Designing a minibinder against the lysine N-acyltransferase MbtK

How does a small helical protein settle onto a surface that is partly greasy and partly charged? This site on MbtK, a lysine N-acyltransferase from Bacillota, sets leucines and aromatic rings beside arginines and glutamates, and any polar group that a binder covers gives up some of its water.

The target sequence is: MMHIHQADFILRPLDPEDIHYLYRWLTDDRVLEFYEGRDKRFTREMIQEKYLTPSSRLIYRELVLWQGLPVGYMQIYPLSTEEYETYGYSVSEHIIGMDQFIGEVTLWNQGIGTGLIQTVCQWLEAHQKVDCLVMDPRADNLRAIHVYEKCGFRKVKYLVKHEYHEGMQHDCWLMERRHKENPSSTNS

Our starting binder, 68 residues long, is: VSPIIRFLLAIQAILRKKTSALKAEAKKTGDKKAEEAADFLYQIAENLQQIIIALGIEDYKEEKRRKQ

Predicted starting complex, target first:
Amino acid sequence: MMHIHQADFILRPLDPEDIHYLYRWLTDDRVLEFYEGRDKRFTREMIQEKYLTPSSRLIYRELVLWQGLPVGYMQIYPLSTEEYETYGYSVSEHIIGMDQFIGEVTLWNQGIGTGLIQTVCQWLEAHQKVDCLVMDPRADNLRAIHVYEKCGFRKVKYLVKHEYHEGMQHDCWLMERRHKENPSSTNS
Amino acid sequence: VSPIIRFLLAIQAILRKKTSALKAEAKKTGDKKAEEAADFLYQIAENLQQIIIALGIEDYKEEKRRKQ
């Protein structure tokens, strides 16, 4: 289980009552444009199955609270074997992927999403033995790419037809933030 | 969070629990009026969410001004 309490943010595992927040967010076309797709017709049953039922892969599904208020969702996951192969990483590296949204659209464009990503990256680097953090935004999502670059991510690989979204395959950028261990921090 | 936001969150939680209970009753019994009441209470809770977020933004901005 993953709990993050840092800066303006709390992240905690989803619980059953969070379905009300997820339903609000995942039935808003403004959110769906950038997450899941506007062609989704989510019912509460579909959300229960996808988000609130145990997954076959290891994935941490977290409610995001900002200033004590539930505002969004984040998922944090060790890469799968297929993702290591597709991205071209060595299995000797510990790589964690992230994906998220701020579901309260009136909070967009106020730096909150940037703050969330930076806080979680710093927390993972401090509390997990991670070599690299990755994200794979659609190549046409210039706003998200800009936010990730501000958070220390850089484009490292173009992924052709990597994401199915709203009836189409879309290209993505693999973006990474490397955790640098300080080799000069002596054994003294 | 401020006292008013904490109060509104408590009201929202009550509405959401009642919404869940009415939806379960409607599914079990086929009671269309219970379904309609659940939908109404859900919408009230959503309206409260908008107010809660707006108040949270104002509290955040006021906190930042005091630190300048």

All the structures and outcomes here are model predictions, untested by experiment. Each step is compared with the reference, meaning the best design so far.

Would you call V1S a gain or a loss for binding? Seemingly a loss, by prediction. The binder's V1 sits in a loop against the target's G68 and L69, and serine keeps no lasting contact there. New hydrogen bonds elsewhere, to the target's H20 and E17, apparently cannot repay the lost nonpolar contact. We keep valine.

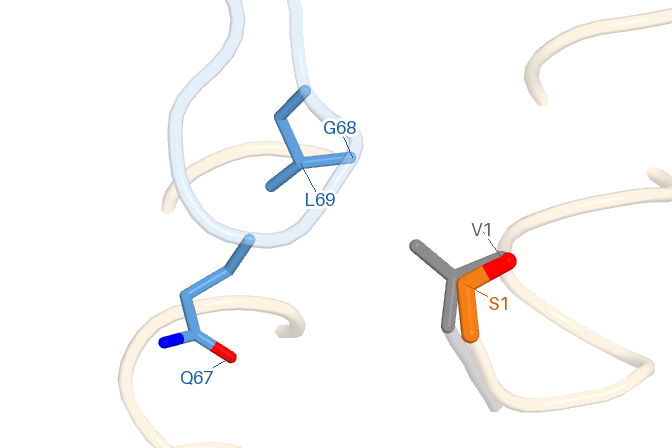
V1S near the target's Q67, G68 and L69, with the old side chain gray, the new one orange and target residues blue. Here and below, any dashes link polar atoms that lie close in one sampled model; the description keeps to bonds found in a majority of the models.

Is the interaction likely to be reinforced by G56V? No, it is predicted to be undermined. Glycine in the binder's second helix only grazes the target's W66 and L69, whereas valine rests on both. But the binder's I52 leaves that same L69, and its E46 loses a backbone hydrogen bond to the target's R24. The added bulk may prop the helix away, and glycine stays.

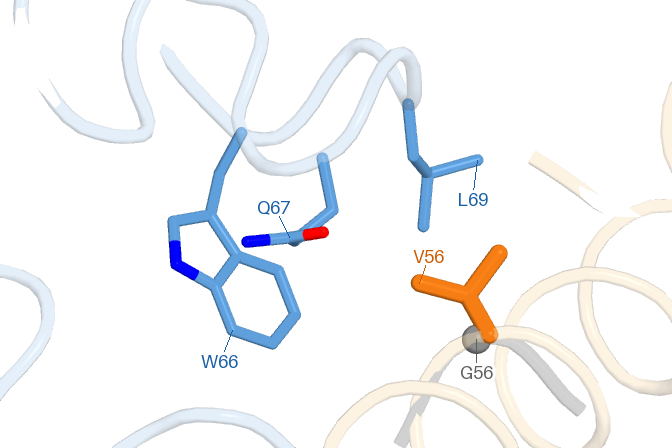
G56V beside the target's W66, Q67 and L69.

Does R16F weaken or strengthen the binder's grip? It strengthens the predicted grip. At this first-helix position both side chains lie against the target's H20 and Y21, although phenylalanine gives up a hydrogen bond to Y21. The binder's L9 and Q12 now meet the target's P70 and Y21, respectively, and its Y42 trades contact with the target's Y23 for a hydrogen bond to H20. Perhaps removing a long, charged side chain lets the neighbors settle. This variant becomes the reference.

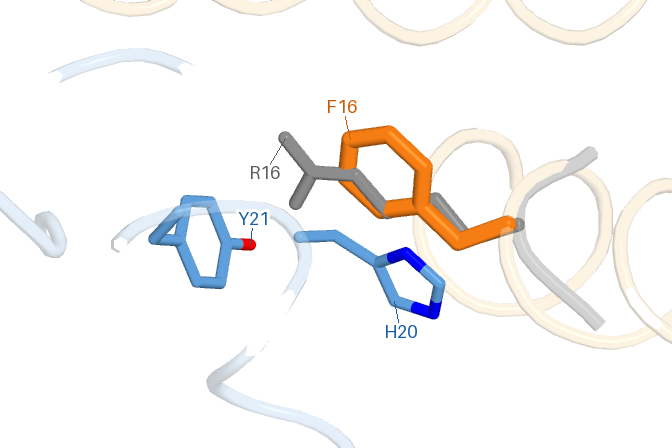
R16F beside the target's H20 and Y21.

How does Q49A change affinity? It lowers predicted affinity sharply. From the second helix, glutamine fits against the target's Y21, R24 and E104, hydrogen bonding to E104 and the backbone of P70. Alanine reaches only R24, and the binder's Q12 and F16 also lose the target's Y21. Glutamine appears to hold this region together, so we retain it.

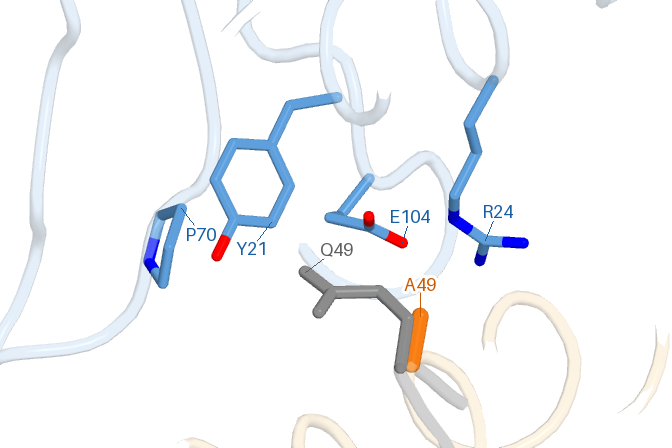
Q49A among the target's Y21, R24, P70 and E104.

Is the effect of Y60A on affinity positive, negative or null? Negative, as computed. The tyrosine, late in the second helix, spans the target's W66 and Q67. Alanine keeps only W66, and the binder's L9 slips off the target's P70. A methyl group probably covers too little surface, and the substitution is dropped.

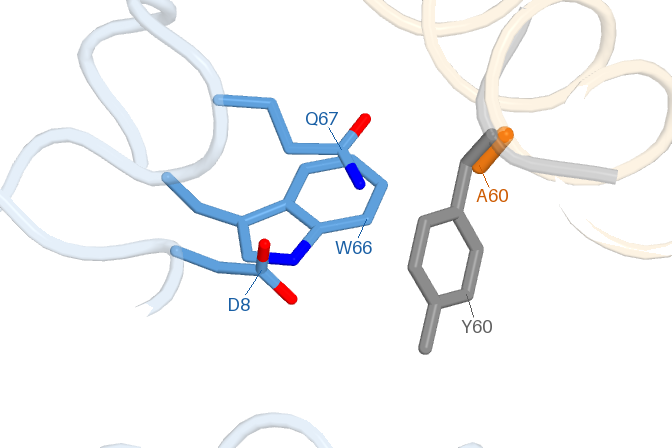
Y60A near the target's D8, W66 and Q67.

Does the V1M/Q50D variant hold the target more tightly? In the model, yes. Methionine touches the target's G68 just as valine does in the reference. On the second helix, aspartate turns a glancing contact with the target's R24 into a salt bridge, despite lying near the target's negative E104. The binder's L9 loses contact with the target's P70. The salt bridge is a tempting explanation, but neither substitution is tried alone. Both enter the reference.

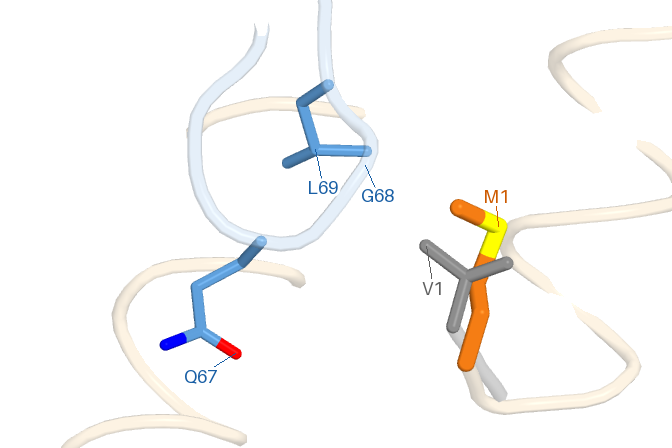
V1M near the target's Q67, G68 and L69.

Is E46S likely to reinforce the interaction? Yes, reinforcement is predicted. In the reference, this second-helix glutamate leans on the target's R24 and shares a backbone hydrogen bond with it, but no salt bridge. Serine keeps that bond and adds another to R24. The binder's F16 and T19 gain contacts with the target's H20, and its S20 bonds to the target's E17, while its Y42 loses hydrogen bonds to the target's H20 and R44. A small polar group may simply fit better here. We carry serine forward.

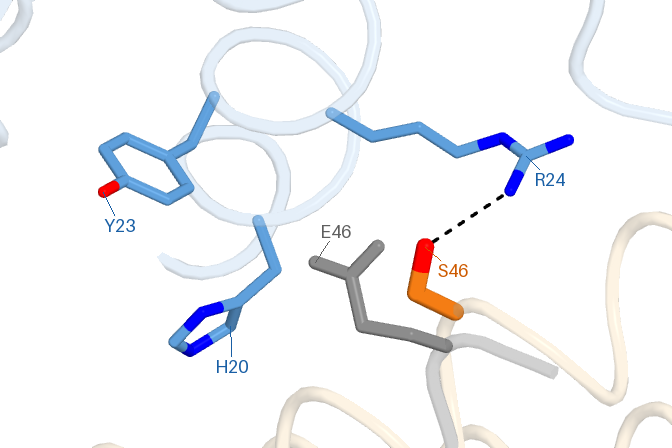
E46S beside the target's H20, Y23 and R24.

Would you say I53W weakens or strengthens the grip? It greatly weakens the modelled grip. Isoleucine in the second helix nestles among the target's L69, E104 and L107. Tryptophan keeps these, adds the target's W66 and V71, and hydrogen bonds to the backbone of P70. Those contacts do not explain the loss, though the large ring may strain the fit. Isoleucine stays.

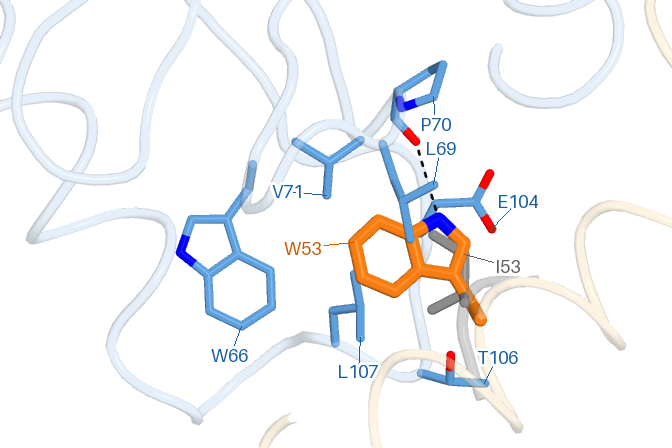
I53W among the target's W66, L69, P70, V71, E104 and L107.

What does Y42K do to affinity? It is expected to lower it. This second-helix tyrosine lies across the target's H20, Y23, R24 and R44 and hydrogen bonds to the backbone of R24. Lysine retains only H20 and R44, placing its positive charge near that arginine, and the first helix loses contacts with the target's H20 and E17. Lost coverage and repulsion may both contribute, and we keep tyrosine.

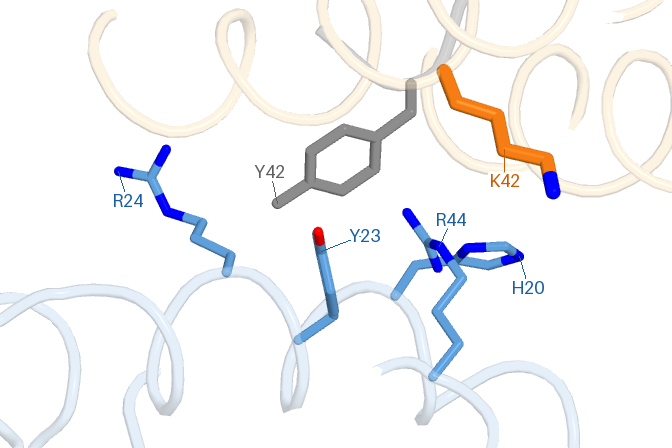
Y42K among the target's H20, Y23, R24 and R44.

Is S20R/Y42Q positive, negative or null for affinity? Strongly negative, by prediction. On the first helix, arginine replaces serine's hydrogen bonds to the target's E17 and H20 with a salt bridge to E17. Glutamine touches the target's Y23 and bonds to R44 but abandons H20 and R24. Losing the ring plausibly matters again, although we cannot divide the blame. Neither substitution is kept.

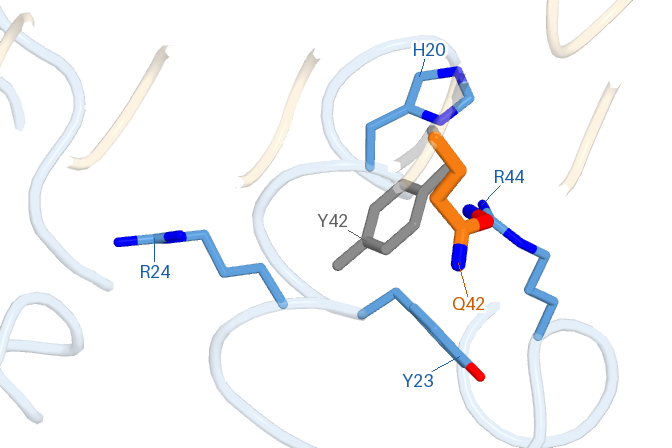
Y42Q among the target's H20, Y23, R24 and R44.

Does K17M/Y42E give a tighter hold? No, the predicted hold is far looser. Binder position 17, in the first helix, only brushes the target's E17 either way. Glutamate at 42 forms a salt bridge with the target's R44 and a hydrogen bond to H20, but the ring's broad packing disappears, along with contacts from the binder's T19, S20 and K23. Complementary charge seems a poor replacement for the ring, though methionine's share is unknown. The reference stands.

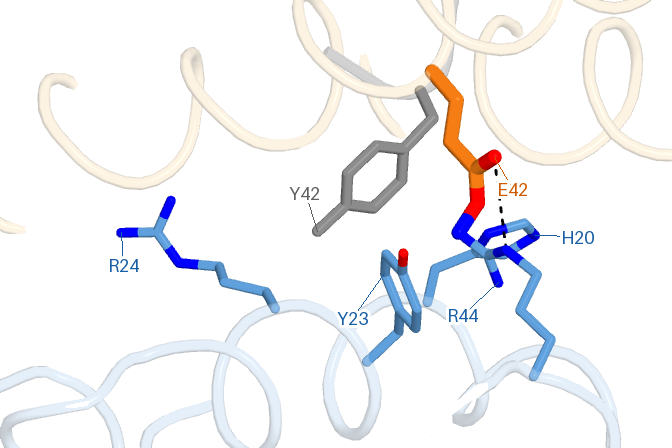
Y42E among the target's H20, Y23, R24 and R44.

In your view, is F16Y/I57R a gain or a loss for binding? The prediction is a wash. Tyrosine reproduces phenylalanine's contacts with the target's H20 and Y21. On the second helix, arginine meets the target's L107 as isoleucine does, presumably through its hydrocarbon stem. We adopt neither.

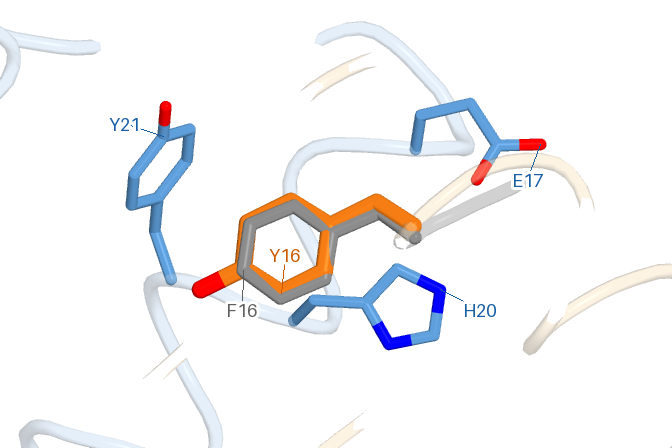
F16Y beside the target's E17, H20 and Y21.

Should we expect Y60R to reinforce the interaction? No, the model leaves it about as it is. Arginine still covers the target's W66 and Q67, and it adds a salt bridge to the target's D8 without evident benefit. Set beside the alanine result, this suggests that reach matters more here than aromaticity. Tyrosine remains.

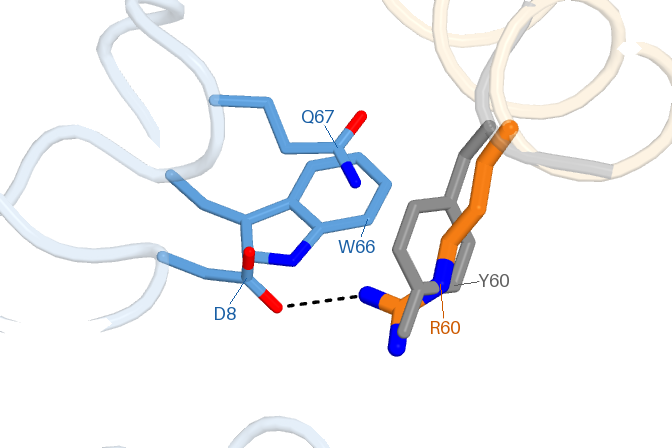
Y60R near the target's D8, W66 and Q67.

Can you tell whether A24K weakens or strengthens the grip? Neither; the computed grip is essentially unchanged. This first-helix position makes no persistent target contact with either side chain, and alanine stays.

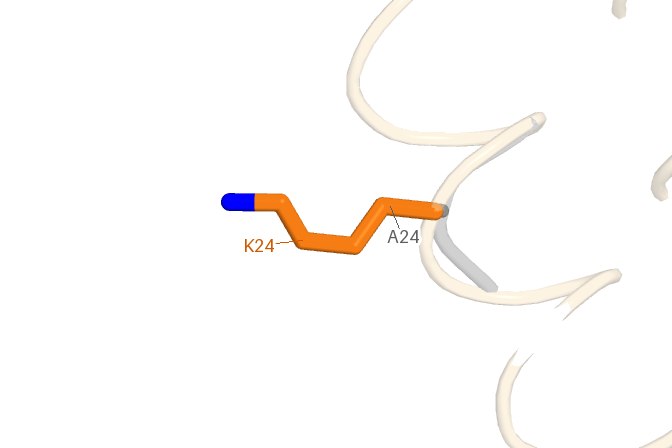
A24K, with no target residue near enough to draw.

How does F16Q change affinity? Predicted affinity stays about level. Glutamine preserves the packing against the target's H20 and Y21 and the backbone hydrogen bond to H20. We keep phenylalanine, but think back to R16F. Since three uncharged residues serve similarly, that gain may owe more to removing arginine than to adding a ring.

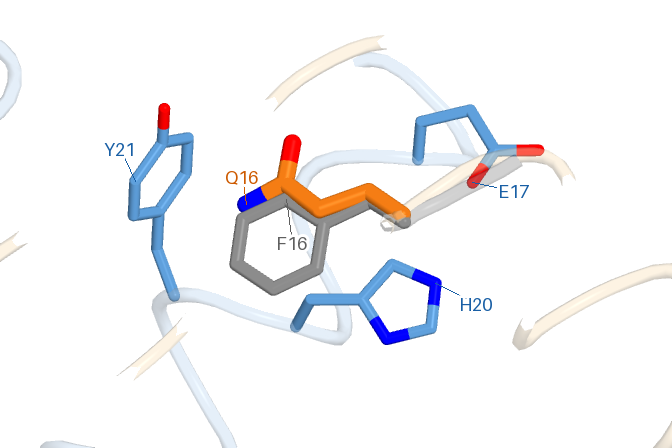
F16Q beside the target's E17, H20 and Y21.

Is the effect of I5W/L9T on affinity positive, negative or null? Strongly negative in the model. Both positions lie in the first helix. Tryptophan presses on the target's L69, which isoleucine only skims, while threonine loses leucine's light contacts with the target's Y21, L69 and P70. The binder's M1 and I52 also come away from the target's G68 and L69, respectively. Crowding, lost nonpolar surface or both could be responsible, and the pair is discarded.

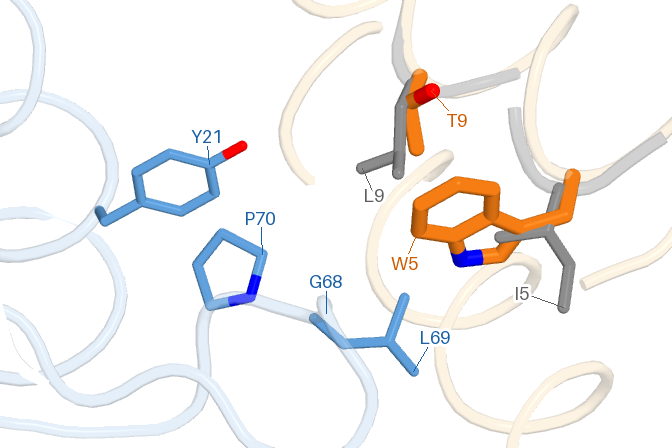
I5W/L9T near the target's Y21, G68, L69 and P70.

Does the K17N variant hold on more tightly? Seemingly not; its predicted grip stays similar. Like lysine, asparagine scarcely reaches the target's E17, so the reference is unchanged.

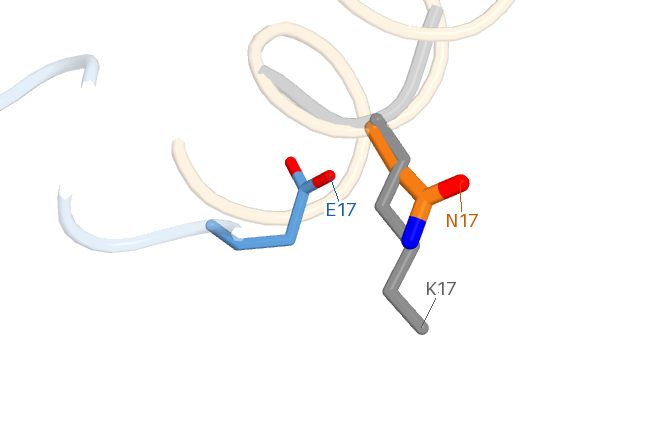
K17N near the target's E17.

Would you count F7L as a gain or a loss for binding? Neither, as predicted. Phenylalanine and leucine alike make no lasting contact with the target from this first-helix position, and we keep phenylalanine.

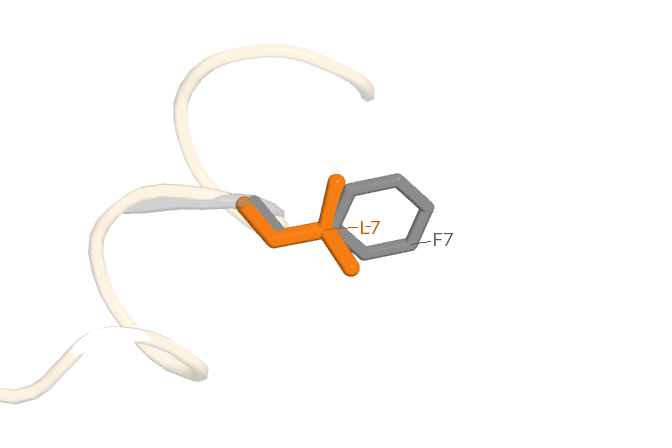
F7L, with no target residue close enough to show.

The best design overall is therefore V1M/R16F/E46S/Q50D. It is predicted to bind far better than the start, and its interface is modelled with confidence.

Its sequence is: MSPIIRFLLAIQAILFKKTSALKAEAKKTGDKKAEEAADFLYQIASNLQDIIIALGIEDYKEEKRRKQ

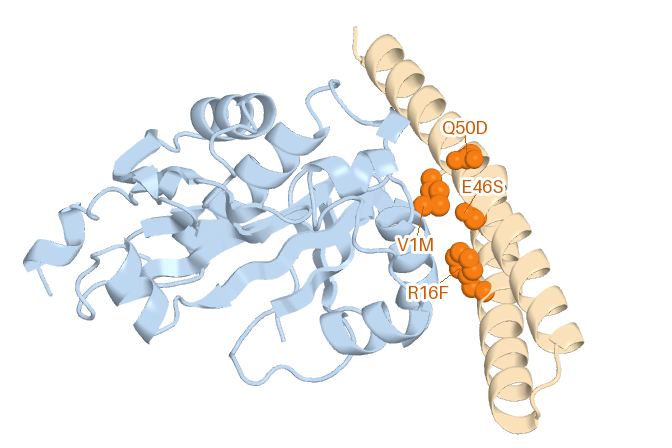
The whole final complex, with the target pale blue, the binder pale orange and the side chains that differ from the start as orange spheres.

So what does this target want from a binder? The predictions favor an interface carried largely by the second helix. Tyrosine at binder position 42 spreads over the target's H20, Y23, R24 and R44, glutamine at 49 bonds to the target's P70 backbone and E104, and isoleucine at 53 supplies a moderately sized hydrophobic group against the target's L69 and L107. Around the target's R24, they favor a small polar serine at binder position 46 and aspartate at 50, the latter judged only together with methionine at 1. Elsewhere on the binder, they prefer a nonpolar residue at 1, an uncharged one at 16, and a side chain at 60 long enough to cover the target's W66 and Q67.

The predictions argue against trimming binder positions 49 and 60 to alanine, exchanging the ring at 42 for a flexible polar side chain, and adding bulk near the target's L69 from positions 53, 56 and possibly 5. Binder positions 7, 17 and 24 tolerate the single substitutions tried. At this site, an extra contact or salt bridge is no assurance of better predicted binding, so ask of every substitution what its neighbors lose.